# How a minibinder meets L-rhamnose mutarotase

Our starting design is a 63-residue minibinder with three helices and a short tail, set against a bacterial L-rhamnose mutarotase. Every structure and outcome here is a computed prediction, untested by experiment.

The target: MKTKRYCYSCDLKDDPQLIAEYKEYHAEGNARPAITKSIKDAGIVDMQIFLTGNRMFMIMEVDETFDAQRKAEMDANNPDVQEWEQLMWKYQQSLPWAKNGEKWIELERIFKL

The starting design: SKEEEELKKIIKILIEKYYEGNPYGLLAELHRLKKKYPKYKEIVEKEIKVAKKIAIEYPSLGV

Predicted structure:
Amino acid sequence: MKTKRYCYSCDLKDDPQLIAEYKEYHAEGNARPAITKSIKDAGIVDMQIFLTGNRMFMIMEVDETFDAQRKAEMDANNPDVQEWEQLMWKYQQSLPWAKNGEKWIELERIFKL
Amino acid sequence: SKEEEELKKIIKILIEKYYEGNPYGLLAELHRLKKKYPKYKEIVEKEIKVAKKIAIEYPSLGV
Repeated sequence: MKTKRYCYSCDLKDDPQLIAEYKEYHAEGNARPAITKSIKDAGIVDMQIFLTGNRMFMIMEVDETFDAQRKAEMDANNPDVQEWEQLMWKYQQSLPWAKNGEKWIELERIFKL
Repeated sequence: SKEEEELKKIIKILIEKYYEGNPYGLLAELHRLKKKYPKYKEIVEKEIKVAKKIAIEYPSLGV
């Protein structure tokens, strides 16, 4: 299967209790089935999130069906996604240069071997 | 009506609260508000359409 890779960054609020709660929501076995379904239905075949301090990196791998605009439209019509995003706002913090509505910001690749 | 005017006031407060970057949170609140005021659902649906246009520019990644 041919996949494409996207990399993103987002912060968590710099509060140890909130960071611990965020990690718990994403621990194995705690995923909401409707959110997992929304991700897989969009053509996302893998996601990994890494944390250092309060800063996160995400590696997202997508198949040939993935289209960012299509996912945005699906999410805007999905109440389960809307409720999840409202919950995540408790924990997440926009990066300092983030624009209106941005949380996960796609990273520019500035080096490849 | 008094109920209609109360609804419009709540919508204004929600828009001001979420203006700074959580269109999905606004959508979640507007859907709850539509259920609470079913007689005036068209007023709320108008604001849902506006919020959806904003949300489309900033897709959720589900995390």

The binder's second helix lays Y24, L27, A28, E29 and R32 along the target's surface from D75 to Q86, and its third helix brings K52 and I56 against target A72, E73, A76 and N77. In the tail, L61 and V63 reach a largely hydrophobic pocket that includes target Y8, M47, I49, M58 and W104.

Replacements always name binder residues, and each mutant is made from the running best.

## The tail and its surroundings

Does E20D+A28L+Y58R disrupt the binder's association with the target? Yes, association is predicted to suffer. Beforehand, binder E20 grazes target N100, A28 rests on target Q82 and E83, and Y58 lies against target N100 and G101, hydrogen-bonding to the N100 backbone. The mutant cannot be placed reliably, so there are no new contacts to tell us which replacement is responsible.

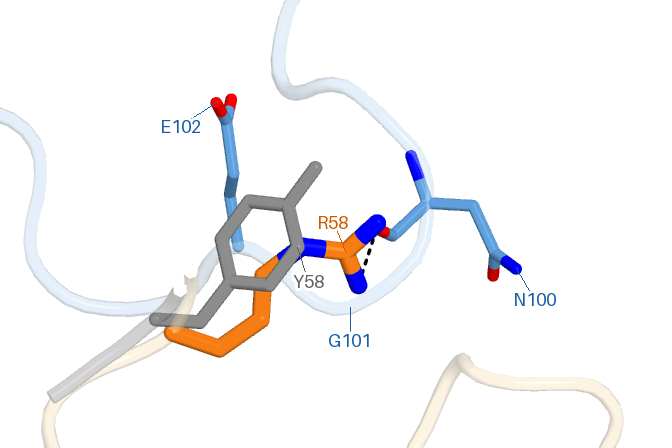
Y58R near target N100, G101 and E102, with the old side chain gray, the new one orange and target residues blue. Only one of the repeated predictions is pictured each time, with dashes for its possible hydrogen bonds; the text follows the consensus of the predictions, so the two can differ.

Can we order Y58F+L61Y without worrying about losing binding? Yes, binding is expected to improve. Binder F58 gives up the hydrogen bond to target N100 and settles against G101 and E102. Binder Y61 meets the same target residues as leucine: Y8, M58, M60 and W104. A ring may fill this aromatic, methionine-lined space better, though we cannot separate the two replacements. Both enter the running best.

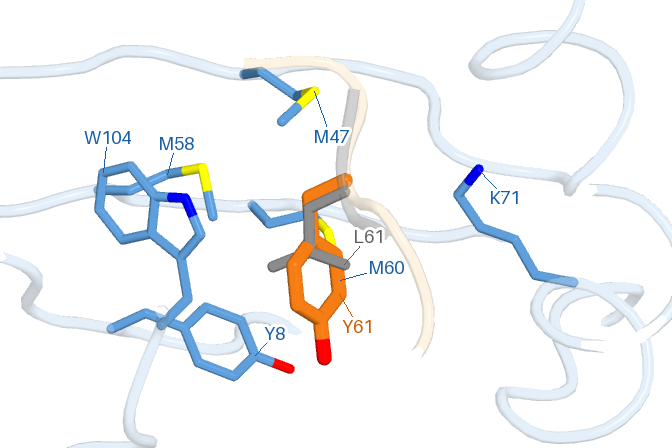
L61Y among target Y8, M58, M60 and W104.

If the running best acquires K17E+Y61Q, which way does binding move? Downward, the prediction says. Binder position 17 loses its faint contact with target W89. Binder Q61 still reaches target Y8, M58 and W104 but misses M60, and V63 leaves target H26. A polar amide plausibly suits this pocket less well than a ring.

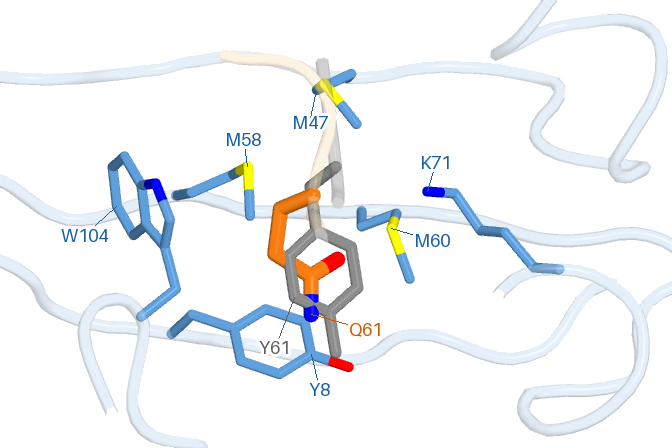
Y61Q among target Y8, M58, M60 and W104.

How would you rate L27D+F58M: helps, hurts, or neutral? It hurts predicted binding badly. Binder L27 had rested on target A76 and Q82, and F58 on target G101 and E102, but now no dependable complex emerges. Putting a carboxylate where leucine was packed may be costly, although the missing ring could matter too.

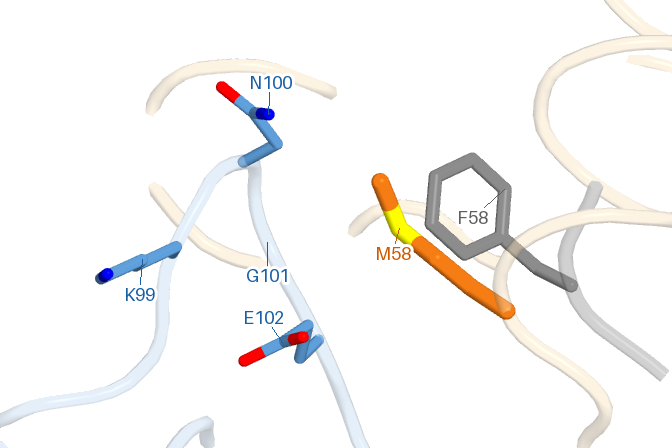
F58M beside target K99, N100, G101 and E102.

With A28G+R32T+S60V, is binding tightened or loosened? Loosened, as modelled. Binder G28 only brushes target Q82, and T32 forfeits arginine's salt bridge to target E83 and hydrogen bond to Q86. Binder V60 stays against target D75 and E85 without serine's bonds to K71 and E85. Binder G62 gains a backbone bond to target E85, but binder N22 and E29 lose hydrogen bonds. The thinner polar network is a likely cause.

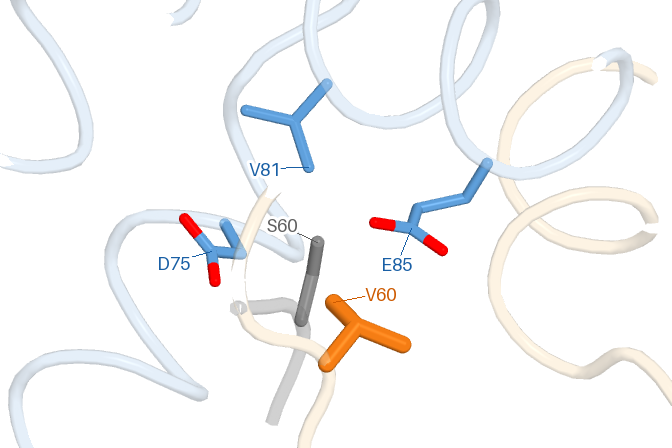
S60V beside target D75, V81 and E85.

Does P59W+S60H disrupt association? Yes, the computed association weakens. Binder W59 spreads beyond proline's contact with target A72 to F66, A68, K71 and D75, even hydrogen-bonding to D75. Binder H60, however, trades serine's bonds to target K71 and E85 for contact with K103. Covering more surface apparently need not repay the loss of well-placed hydrogen bonds.

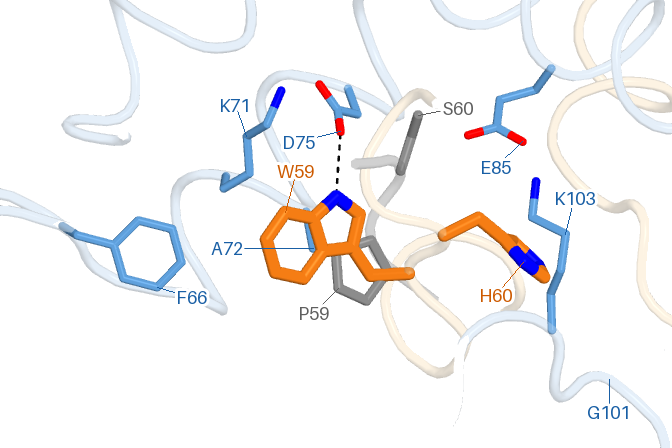
P59W+S60H with target F66, K71, A72, D75, E85 and K103.

Could we order E20D+S60R+G62N without fear for binding? Yes, predicted binding improves. Binder D20 hydrogen-bonds to target N100, replacing E20's backbone bond to target G101. Binder R60 keeps the backbone bond to target K71, forms a salt bridge with E85 and bonds to the G101 backbone.

Where glycine offered only a backbone bond to target W84, binder N62 adds hydrogen bonds to target S38, K71 and D75, packing against I39 and V81, and a backbone bond to E85. These longer side chains seem to satisfy polar groups around the pocket, though none earns the credit alone. All three replacements carry forward.

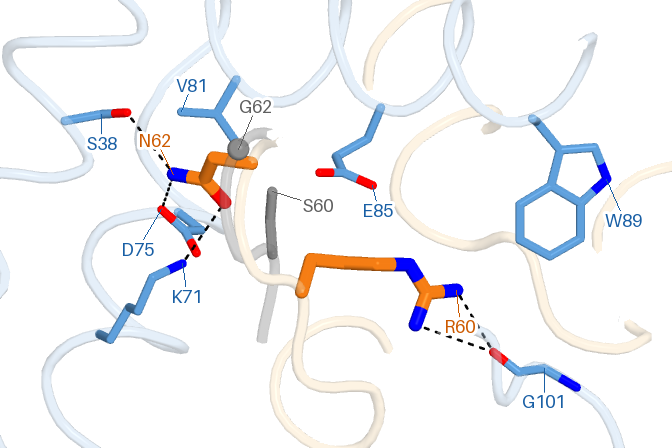
S60R+G62N with target S38, K71, D75, V81, E85 and G101.

## The tail's tip and the loop after the first helix

Suppose the running best takes on D20L+K52R+V63K: where does binding go? Sharply downward in the prediction, with no trustworthy bound arrangement. Binder D20 had bonded to target N100, K52 to target N77, and V63 had nestled among target M47, I49, M58 and W104. Burying lysine's charge there is one plausible problem.

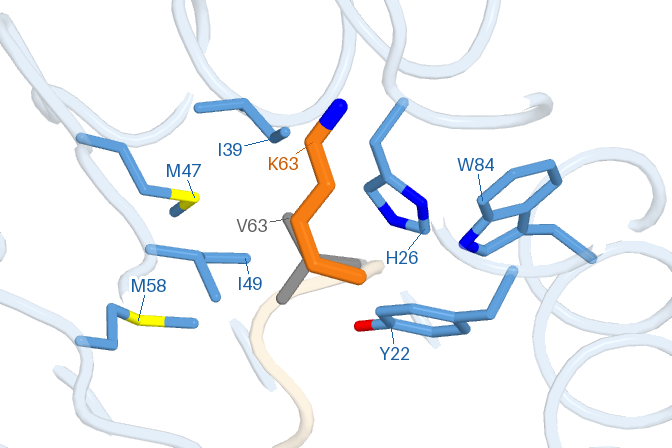
V63K among target H26, M47, I49, M58 and W84.

Is N22Y+V63T helpful, harmful, or neutral? Very harmful to computed binding, and the binder's position becomes uncertain. Tyrosine adds bulk where binder N22 meets target W89. Threonine has nearly valine's shape but brings a hydroxyl to a hydrophobic site, where it may lack a partner. Either could account for the loss.

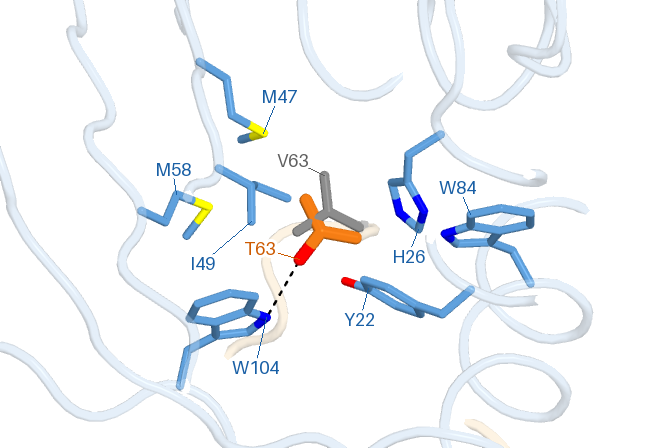
V63T among target M47, I49, M58 and W104.

Does I56V+R60S+Y61L tighten or loosen binding? It loosens greatly, by prediction. Binder V56 and L61 keep their predecessors' partners. Binder S60 still bonds to target K71 and E85, but the salt bridge and the link to G101 disappear. Binder A28 also leaves target Q86, and H31 loses its bond to target Q82. The visible changes point toward arginine, although leucine may also fill the pocket less fully.

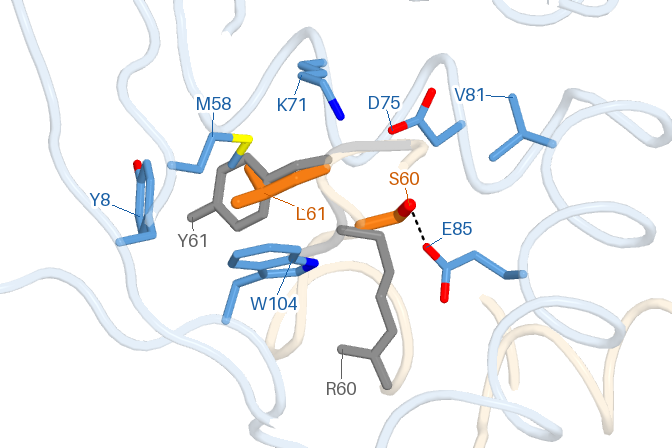
R60S+Y61L with target Y8, M58, K71, E85 and W104.

Is association disrupted by D20Y+A28L+V63F? Yes, severely, as computed. Binder Y20 merely skims target N100, losing aspartate's hydrogen bonds, while L28 gains target P79 and loses Q86. Binder F63 shifts toward target I35, I39 and W84, leaving I49, M58 and the backbone bond to Q92. Binder Y18 and E29 lose their bonds to target Q86, though N22 gains one. The added bulk appears to shift the fit across the interface.

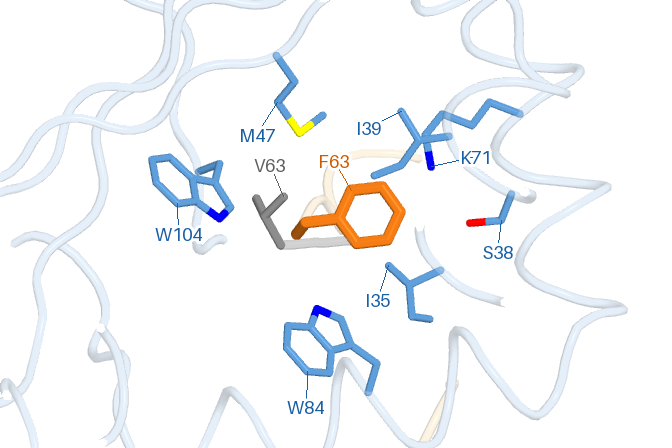
V63F among target I35, I39, M47, W84 and W104.

Is G21F+N22K+V63Y safe to order, as far as binding goes? No, expect a steep drop. Binder G21 had just reached target W89, N100 and G101, with N22 against W89 and V63 in the pocket. Larger side chains could crowd both loop and tail, but the mutant yields no credible placement to confirm this.

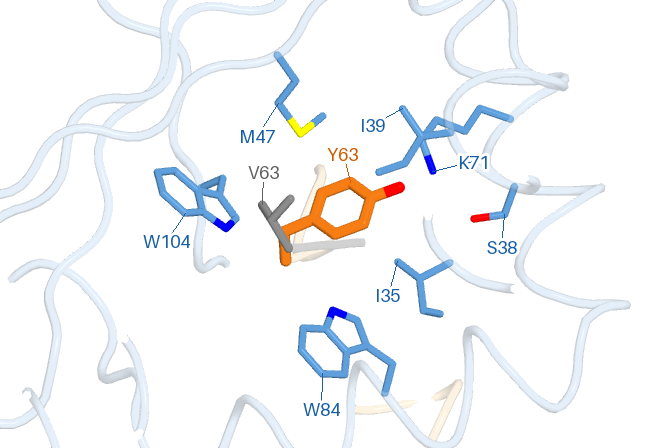
V63Y among target I35, I39, M47, W84 and W104.

Imagine adding G21T+N22F+G25L: which direction does binding take? Far downward, the modelling suggests, and the binder finds no convincing seat. Binder G25 had sat at the edge of target Q86, with G21 and N22 by target W89. The tail's sequence is unchanged, so this region seems to matter independently, perhaps because it needs glycine's small size or backbone freedom.

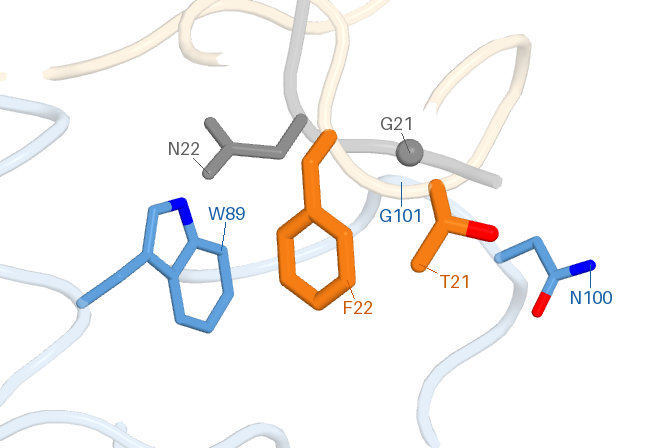
G21T+N22F beside target W89, N100 and G101.

## The helical face and the adjoining tail

What is your rating of I10L+H31N+I56V: helps, hurts, or neutral? It helps predicted binding. Binder position 10 has no lasting target contact either way, N31 keeps histidine's bond to target Q82, and V56 stays on target A72 and E73. Elsewhere, binder Y24 gains packing and a hydrogen bond with target A76, and N22 exchanges packing for a hydrogen bond with target W89. The replaced residues' own contacts do not explain the gain, though subtle reseating might. All three join the running best.

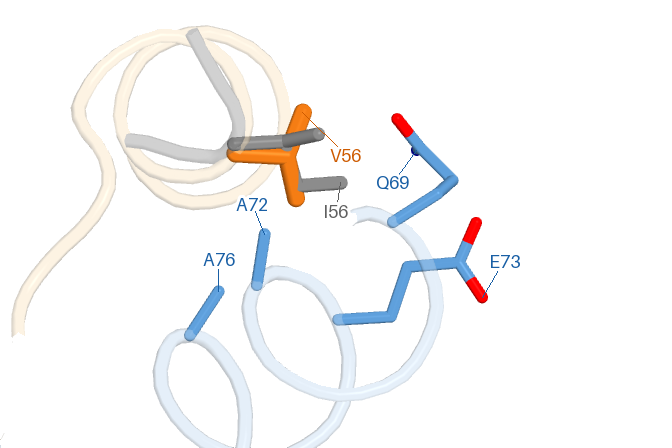
I56V beside target Q69, A72, E73 and A76.

With G21I+Y24W+R60G, is the grip tighter or looser? Much looser, as predicted. Binder I21 hardly reaches target W89. Binder W24 keeps tyrosine's packing partners but loses the bond to the target's A76 backbone. Binder G60 makes a backbone bond to target W104 in place of all arginine's contacts. Lost polar interactions again offer a reasonable explanation.

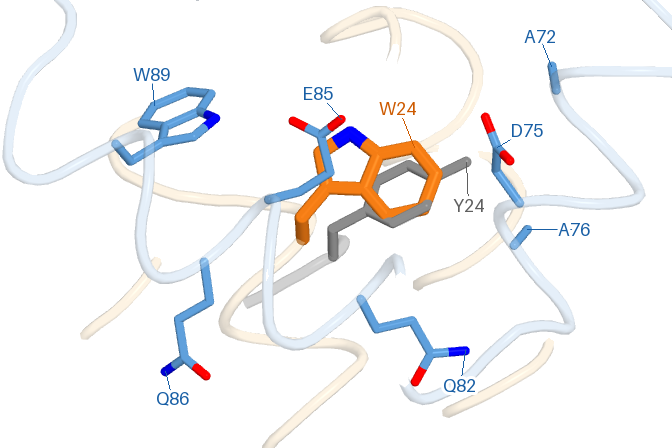
Y24W against target D75, A76, Q82 and E85.

Does R60S+Y61L+N62G disrupt association? Yes, predicted association falls a long way. These are the starting residues: binder L61 retains its pocket neighbours, but S60 lacks the salt bridge to target E85, and G62 keeps only the backbone bond to target W84. Binder Y24 also lets go of target A76. Together, the three tail side chains appear to contribute heavily.

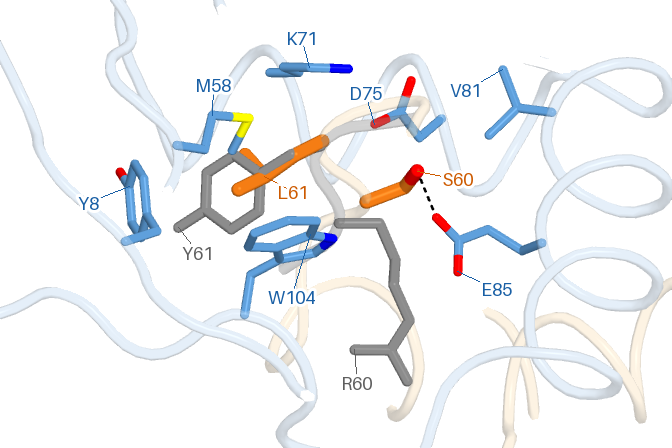
R60S+Y61L with target Y8, M58, D75, E85 and W104.

Can we order G25H+R32D+V56N and count on keeping binding? No, it is expected to fall drastically, and no reliable complex is found. Histidine may crowd target Q86, aspartate puts a negative charge where binder R32 paired with target E83, and asparagine makes the small contact on target A72 and E73 polar. Any of these could contribute.

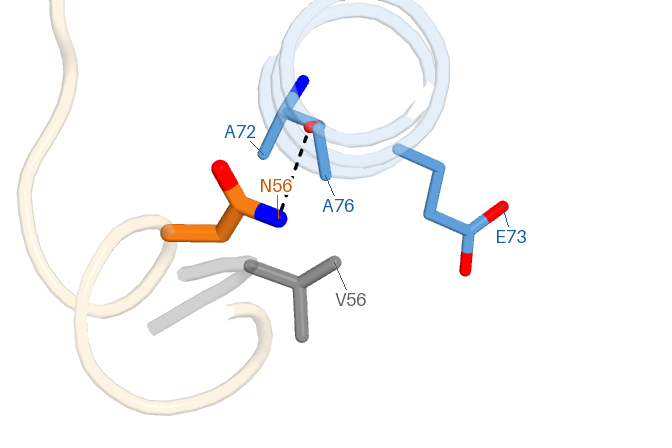
V56N beside target A72, E73 and A76.

Were the running best to acquire V56I+R60S+N62G, how would binding move? Strongly downward, by computation. Binder I56 keeps valine's partners, but S60 loses the salt bridge to target E85 and the bonds to K71 and G101, while G62 sheds asparagine's network. Binder Y24 again leaves target A76. Binder Y61 is still present, so its ring seems unable to compensate.

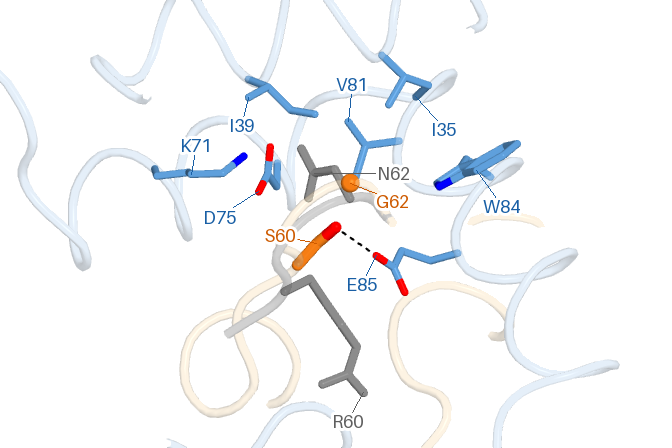
R60S+N62G with target I39, K71, D75, V81, W84 and E85.

## The whole interface

The overall best design carries I10L+E20D+H31N+I56V+Y58F+S60R+L61Y+G62N. It is predicted to bind far better than the start, with a confidently modelled interface.

Its sequence: SKEEEELKKLIKILIEKYYDGNPYGLLAELNRLKKKYPKYKEIVEKEIKVAKKIAVEFPRYNV

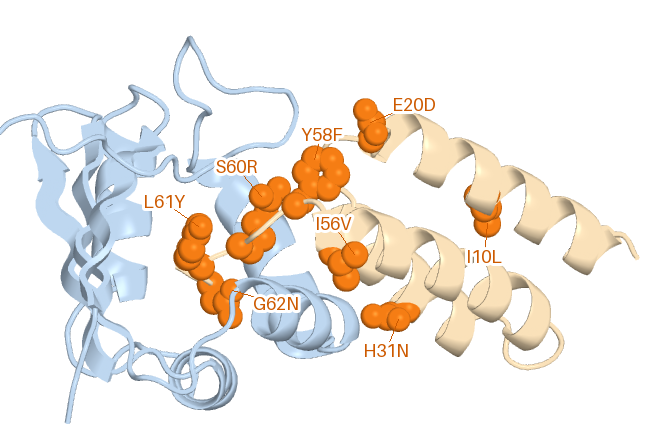
The final complex, with the target pale blue, the binder pale orange and side chains that differ from the start as orange spheres.

So what does this target want? The predictions favor a tail that combines polar and hydrophobic contacts. That means arginine at binder position 60 for target E85, tyrosine at 61 against target Y8, M58, M60 and W104, asparagine at 62 for target S38, K71 and D75, and a compact valine at 63 against target M47 and I49.

Along the helices, they favor binder Y24 bonding to the target's A76 backbone, a positive R32 opposite target E83, and hydrogen-bonding side chains at 18 and 29 for target Q86, at 31 for target Q82 and at 52 for target N77. Binder L27, A28, V56 and F58 supply nonpolar packing, while the short, polar D20 and N22 meet target N100 and W89.

They disfavor stripping the side chains at binder positions 60 and 62, putting charged, polar or aromatic residues at 63, adding bulk at 21, 22, 25 or 28, and placing acids at 27 or 32. Because every mutant combines replacements, each preference is an inference, best supported where it recurs, as it does in the tail.